# Mutating a nanobody against an apolipoprotein A1/A4/E domain protein

Target, an apolipoprotein A1/A4/E domain protein from Rhodobacterales (possibly a single domain of it): MTTFSEFVQKAKDDYTRVEDELKSFEQKVKDAGDATDKWTQEQVTKLQSDLQEAKDKVTDLADRIQKEGEDAVTDAHDQAKNHWEALHAAVAAYRDHLDKSVA

Starting nanobody (VHH): QVQLVESGGGSVQAGGSLRLSCAASGSLFSDNIMGWYRQAPGKQRELVAAITSGGTPTYADFVKGRFTISRDNAKNTVYLQMNSLKPEDTAVYYCKAWPPGIFYDDDDYDYWGQGTQVTVSS

The two are predicted to dock like this:
């Protein structure tokens, strides 16, 4: 079982890696221009929004742990963890999609 | 120690359906992202679907509503219901379990099944 503070620290350590990968995706879509369909163009923007939402949830969790303690934040932790998991899966799916579509 | 065993593959005509199952052994299942990858001959392994520990699914764009991933934590099993199959779905399908949590780099070791063949004839 991972402590809630350990989850927060690991998520923060992962921000730059995910940000850099999404910037790379954005550049690939930009370089491909009209060769990509509307979904591909819109999806990279959605993933960037999902990343920001995930970061906001982790920040909120960290603040609540400090103010209220870990006993009070189980639901917030579960939601942040689920959101972060879904983000990672969506990024993986999109990476595979781009490799077929524009590489 | 975790072992993943796939079943449910086989041959089917285009437009048909198959249901893949992946039984997991060990304590890993209820706290992990689970998923299905596929690999056609000469191609890279690609994500088909994943489901979070909380039950939220993610699908590759090529699925287009045809497949449904689900999990039954009481049975330590993840499923892939595959409908409206096309010849381009022909591949070996692999079950994957991510490590607990989501925080590994590309070098982290995942758990994979041995794969089950799906063949879709036109």
């Amino acid at each position: 079982m991972t402590t809630f503070s350990e989850f927060v620290q690991k998520a923060k350590d992962d921000y730059t890696r995910v940000e850099d990968e999404l910037k790379s995706f954005e550049q690939k879509v930009k370089d491909a221009g009209d060769a990509t369909d509307k979904w591909t163009q819109e999806q990279v923007t959605k993933l960037q929004s999902d990343l920001q939402e995930a970061k906001d949830k982790v920040t909120d969790l960290a603040d609540r742990i400090q103010k209220e303690g870990e006993d009070a934040v189980t639901d917030a932790h579960d939601q942040a963890k689920n959101h972060w998991e879904a983000l990672h899966a969506a990024v993986a799916a999109y990476r595979d999609h781009l490799d077929k579509s524009v590489a | 120690q975790v072992q993943l065993v796939e079943s449910g593959g086989g041959s089917v005509q285009a437009g048909g359906s198959l249901r893949l199952s992946c039984a997991a052994s060990g304590s890993l299942f209820s706290d992990n992202i689970m998923g299905w990858y596929r690999q056609a001959p000469g191609k890279q392994r690609e994500l088909v679907a994943a489901i979070t520990s909380g039950g939220t699914p993610t699908y590759a764009d090529f699925v287009k509503g045809r497949f449904t991933i689900s999990r039954d934590n009481a049975k330590n099993t993840v499923y892939l219901q595959m409908n409206s199959l096309k010849p381009e779905d022909t591949a070996v399908y692999y079950c994957k379990a991510w490590p607990p949590g989501i925080f590994y780099d590309d070098d982290d070791y995942d758990y994979w099944g041995q794969g089950t063949q799906v063949t879709v004839s036109s």

The site was helical, spanning the target's K81 to K100, with further contacts at F7, K10, A11, D14 and W39. The nanobody met it with all three CDR loops and part of its framework. Numbering is sequential along each chain and follows no antibody scheme.

Structures and outcomes alike were computed, not measured, with each effect judged by comparing modelled interfaces. Every mutation was made in the nanobody and compared with the baseline, the best design up to that point.

## 1. T56Q

T56, in CDR2, hydrogen-bonded to the target's N82. With glutamine there, computed binding went down sharply, and the complex could not be modelled reliably. Glutamine can also form hydrogen bonds, but its longer reach may suit this partner poorly.

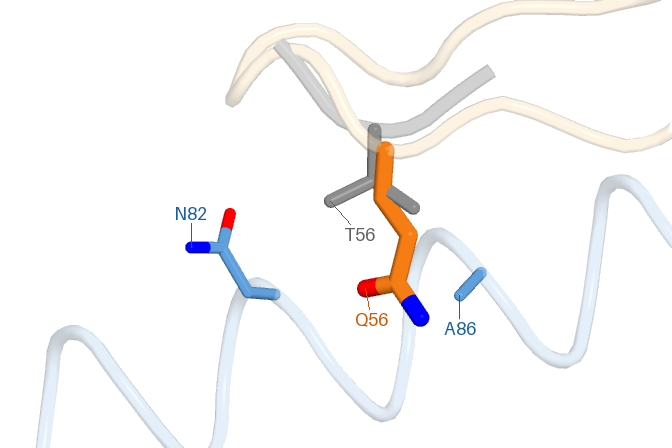
T56Q beside the target's N82 and A86, with the old side chain gray, the new one orange and target residues blue. Dashes in these pictures mark polar contacts in a single prediction; a bond that most other predictions lack is treated as absent in the text.

## 2. I33R

In CDR1, I33 rested against the target's E85. Arginine sent computed binding far down and left no trustworthy pose. Although it could in principle pair with glutamate, the position probably favors a more compact, nonpolar side chain.

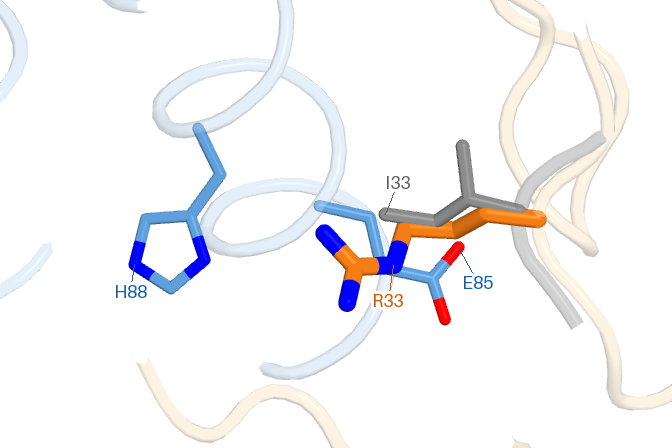
I33R with the target's E85 and H88.

## 3. T52F

T52 of CDR2 hydrogen-bonded to the target's N82 and lay against E85 and A86. Phenylalanine brought a steep drop in computed binding, with no dependable placement of the nanobody. The ring lacks a hydroxyl and is probably too large for a spot so near the helix.

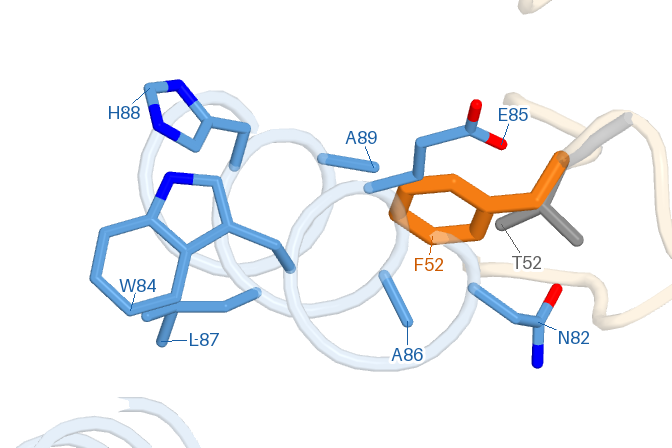
T52F laid onto the earlier pose, near the target's N82, E85, A86 and A89.

## 4. G101D

G101, in CDR3, had no consistent contact with the target. Computed binding went up with aspartate, and G101D entered the baseline. The new carboxylate formed a salt bridge with the target's K10, so the gain probably came from giving that lysine an oppositely charged partner.

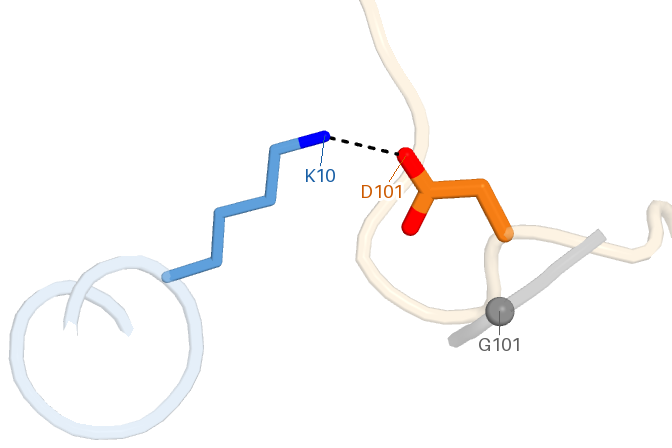
G101D and the target's K10.

## 5. G54H

G54, in CDR2, only grazed the target's N82 and E85. Histidine took computed binding down by a wide margin. It lay against N82, and the nanobody's D61 gained a hydrogen bond to the target's W39. These contacts do not explain the loss, though the loop may need a backbone shape that glycine adopts easily.

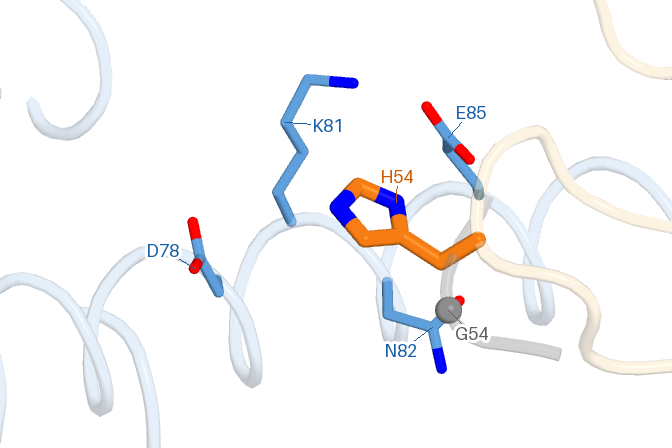
G54H among the target's D78, K81, N82 and E85.

## 6. T52S

Serine replaced T52, which bonded to the target's N82 and touched E85 and A86. Computed binding fell heavily, and the pose became uncertain. Serine keeps the hydroxyl and lacks only a methyl group, which suggests that threonine's branched shape matters, either for filling space or for aiming the hydrogen bond.

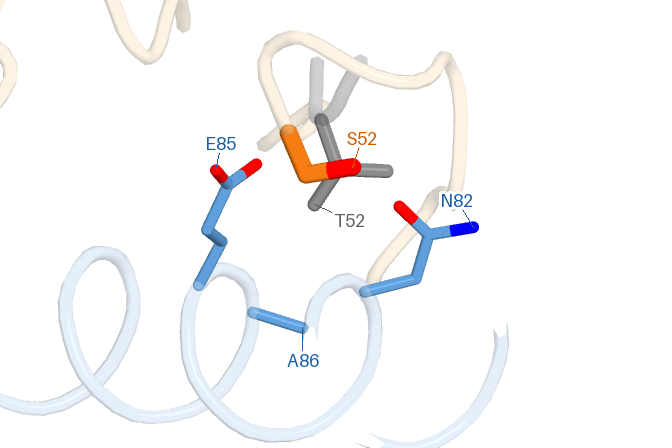
T52S with the target's N82, E85 and A86.

## 7. F103W

In the baseline, F103 of CDR3 nestled among the target's F7, K10, A11, D14 and W84. Tryptophan drove computed binding far down, and no reliable complex emerged. Being aromatic was not enough: the patch may accommodate a single ring but not the wider indole.

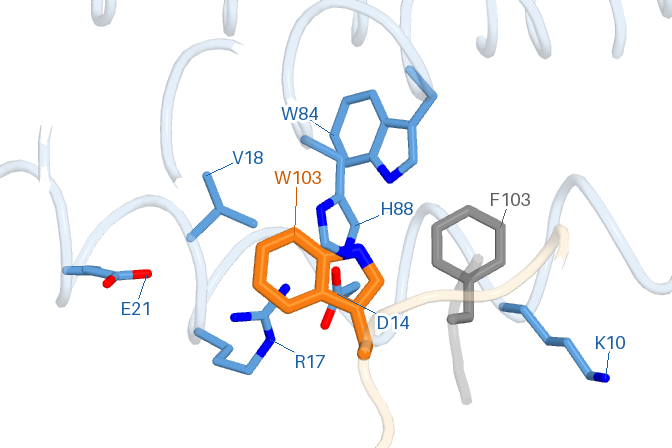
F103W laid onto the earlier pose, near the target's K10, D14, R17, W84 and H88.

## 8. I33F

I33, which leaned on the target's E85, became phenylalanine. The result was a large fall in computed binding, without a credible pose. Together with arginine, this suggested that bulky side chains fit poorly here, whether charged or nonpolar.

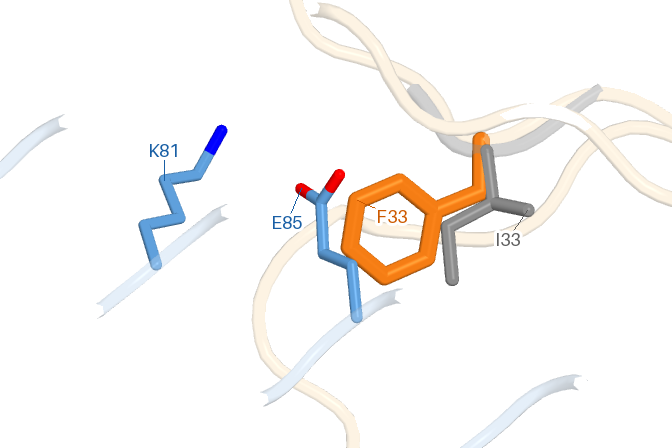
I33F laid onto the earlier pose, with the target's K81 and E85.

## 9. D101V

Valine took the place of D101, the salt-bridge partner of the target's K10. Computed binding went down, so aspartate stayed. V101 made no lasting target contact, and the nanobody's F103 lost touch with the target's A11. This supported the idea that aspartate helped through its charge, beyond simply replacing glycine.

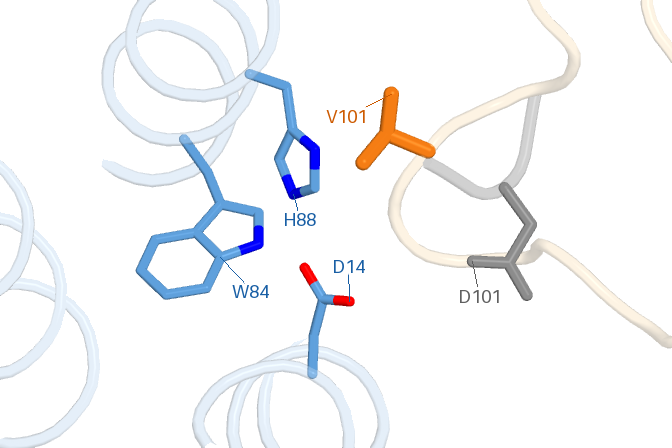
D101V with the old binder laid onto the new pose, near the target's D14, W84 and H88.

## 10. G55R

G55, in CDR2, lay at the edge of the interface, just brushing the target's N82. Arginine raised computed binding, and G55R joined G101D in the baseline. R55 itself still hardly reached N82, but the backbone of neighboring G54 gained a hydrogen bond to that residue. The benefit may have been indirect, through the shape of the loop.

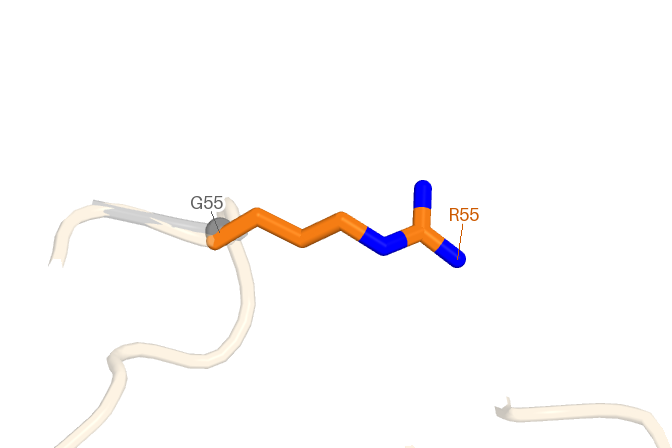
G55R, with no target residue close enough to be drawn.

## 11. T58Y

T58 of CDR2 sat against the target's A89 and A90. On changing it to tyrosine, computed binding went down steeply. Y58 touched A90 and A93 instead, while the nanobody lost backbone hydrogen bonds from D31 to the target's K81 and from G54 to N82, along with the contact of L47 with A92. Alanines let a partner come close, and a large ring probably disturbed that close fit.

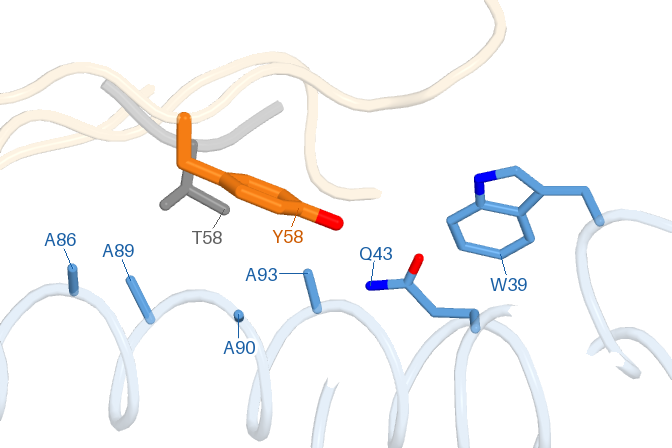
T58Y near the target's W39, Q43, A89, A90 and A93.

## 12. T52L

Leucine was substituted for T52, with its hydrogen bond to the target's N82 and contacts with E85 and A86. Computed binding dropped a long way, and the nanobody found no convincing position. Taken with phenylalanine and serine, this implied a need for both threonine's hydroxyl and its compact branching.

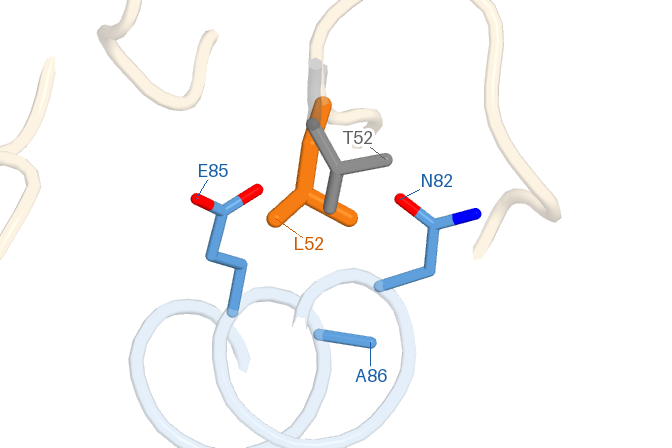
T52L beside the target's N82, E85 and A86.

## 13. F103S

F103, in contact with the target's F7, K10, A11, D14 and W84, was shortened to serine. Computed binding went down. S103 only skimmed D14, and the nanobody's I102 lost contact with the target's E85. Its Y104 gained a hydrogen bond to the target's E21 and contacts with H88 and V91, perhaps compensating in part. Serine apparently underfilled a patch that tryptophan overfilled.

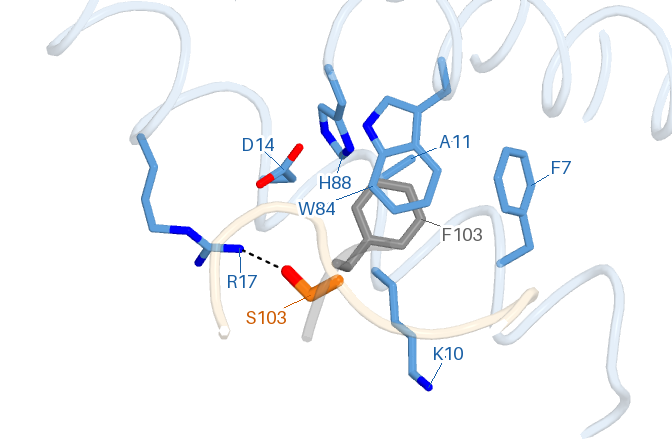
F103S among the target's F7, K10, A11, D14 and W84.

## 14. I102M

I102, in CDR3, lay across the target's W84, E85 and H88. Methionine left computed binding essentially level, and the baseline kept isoleucine. M102 held on to E85 and H88 but not W84, suggesting some tolerance for a different nonpolar shape of similar size.

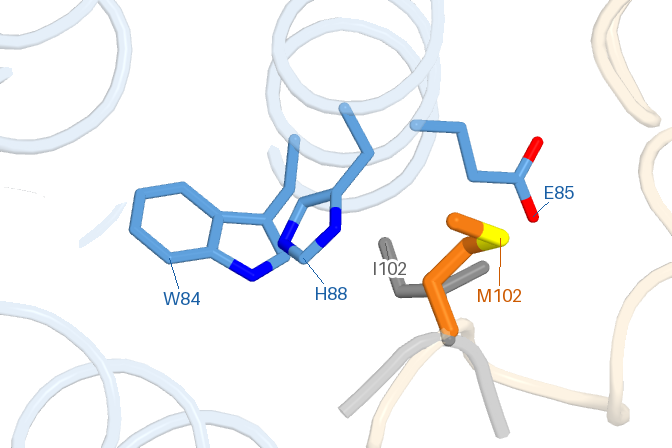
I102M with the target's W84, E85 and H88.

## 15. T56I

T56, hydrogen-bonded to the target's N82, was changed to isoleucine. A large decline in computed binding followed, and the pose could not be trusted. Isoleucine branches like threonine but is bigger and has no hydroxyl, so shared branching seemed insufficient.

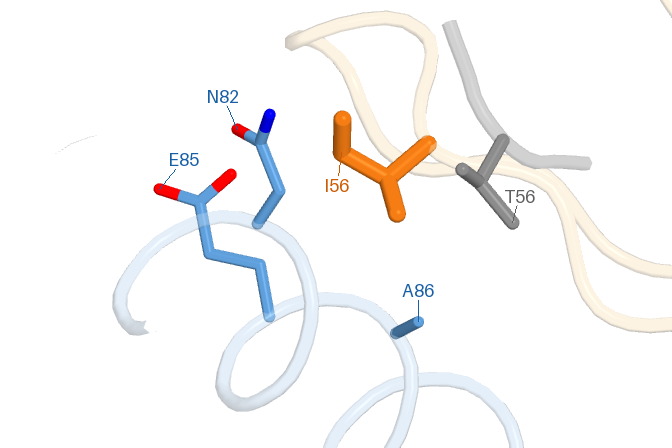
T56I near the target's N82, E85 and A86.

## 16. D31Y

D31 of CDR1 had formed a salt bridge with the target's K81 at the start, and in the baseline it made a backbone hydrogen bond to that residue. Tyrosine lowered computed binding. The backbone bond survived, but the one between the nanobody's G54 and the target's N82 disappeared. That loss may have contributed, as may removing a negative charge near a lysine.

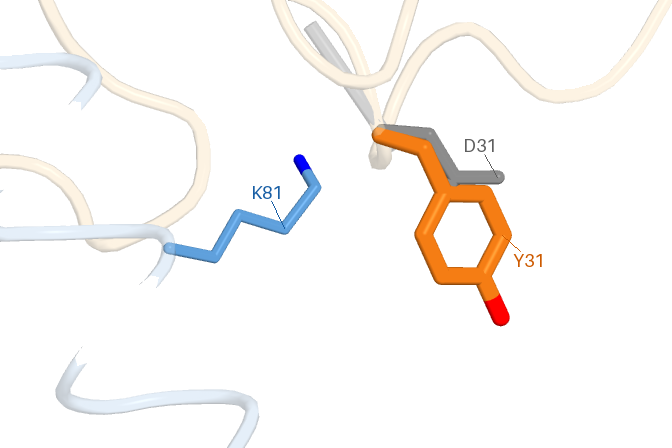
D31Y and the target's K81.

## 17. T56L

Leucine replaced T56, the hydrogen-bond partner of the target's N82. Computed binding went down greatly. L56 pressed against N82 without bonding to it, and the pose moved. The nanobody's T52 and W98 gained contacts with the target's N82 and A89, respectively, but the D31 bond to K81, the E46 salt bridge to K100 and the L47 contact with A92 were lost. With glutamine and isoleucine, this pointed to a short hydrogen-bonding side chain helping to position the nanobody.

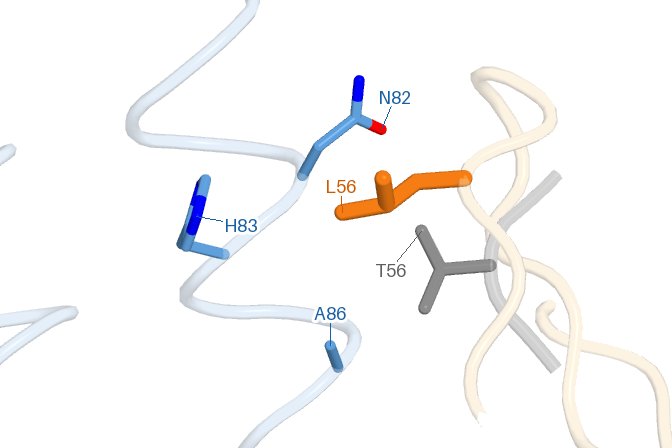
T56L with the target's N82, H83 and A86.

## 18. I33L

I33, resting on the target's E85, was exchanged for its isomer leucine. Computed binding went up, and I33L was kept. L33 touched both E85 and A89, and the backbone of the nanobody's P100 gained a hydrogen bond to the target's K81. S53 lost its bond to K81, while the nanobody's D61 no longer sat close to the like-charged target residue D37. Leucine branches farther from the backbone, which probably extended its reach without the bulk of phenylalanine or arginine.

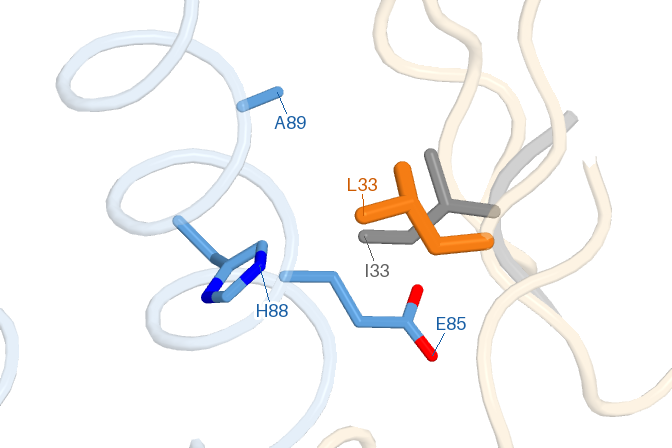
I33L beside the target's E85, H88 and A89.

## The final design

The best design carried I33L, G55R and G101D. Its computed binding was far above that of the starting nanobody, and its interface was predicted with confidence.

Final sequence: QVQLVESGGGSVQAGGSLRLSCAASGSLFSDNLMGWYRQAPGKQRELVAAITSGRTPTYADFVKGRFTISRDNAKNTVYLQMNSLKPEDTAVYYCKAWPPDIFYDDDDYDYWGQGTQVTVSS

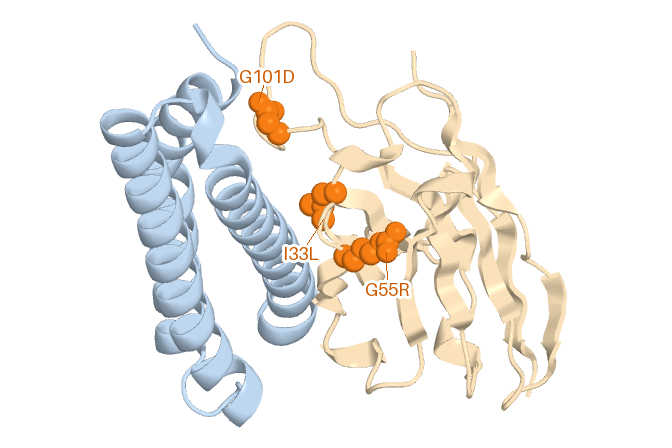
The whole final complex, with the target pale blue, the nanobody pale orange and the side chains that differ from the start shown as orange spheres.

## What this target wants from a binder

The predictions favor a close fit along the target's helix from K81 to A93, with small side chains in CDR2. Threonine was preferred at the nanobody's positions 52 and 56, both hydrogen-bonding to the target's N82, and at 58, over A89 and A90. Glycine was favored over histidine at 54, whereas the more peripheral 55 benefited from arginine. In CDR1, the predictions favor leucine at 33, against the target's E85 and A89, and aspartate over tyrosine at 31, near K81.

In CDR3, they favor aspartate at 101 to pair with the target's K10, which the nanobody's D105 also bridged in the final model. Isoleucine or methionine served at 102, against E85 and H88, and phenylalanine suited 103, in the patch formed by F7, K10, A11, D14 and W84.

Other contacts of the final model went untested: the nanobody's S53 with the target's E85, P100 with K81, E46 with D96 and K100, L47 with A92, A93 and D96, and D61 with W39.

The predictions argue against bulky side chains at 33, 52, 54 and 58, removing the hydroxyl at 56 or the charge at 101, and resizing the ring at 103. Even similar residues were not safe substitutes, as T52S and F103W each cost a great deal of computed binding.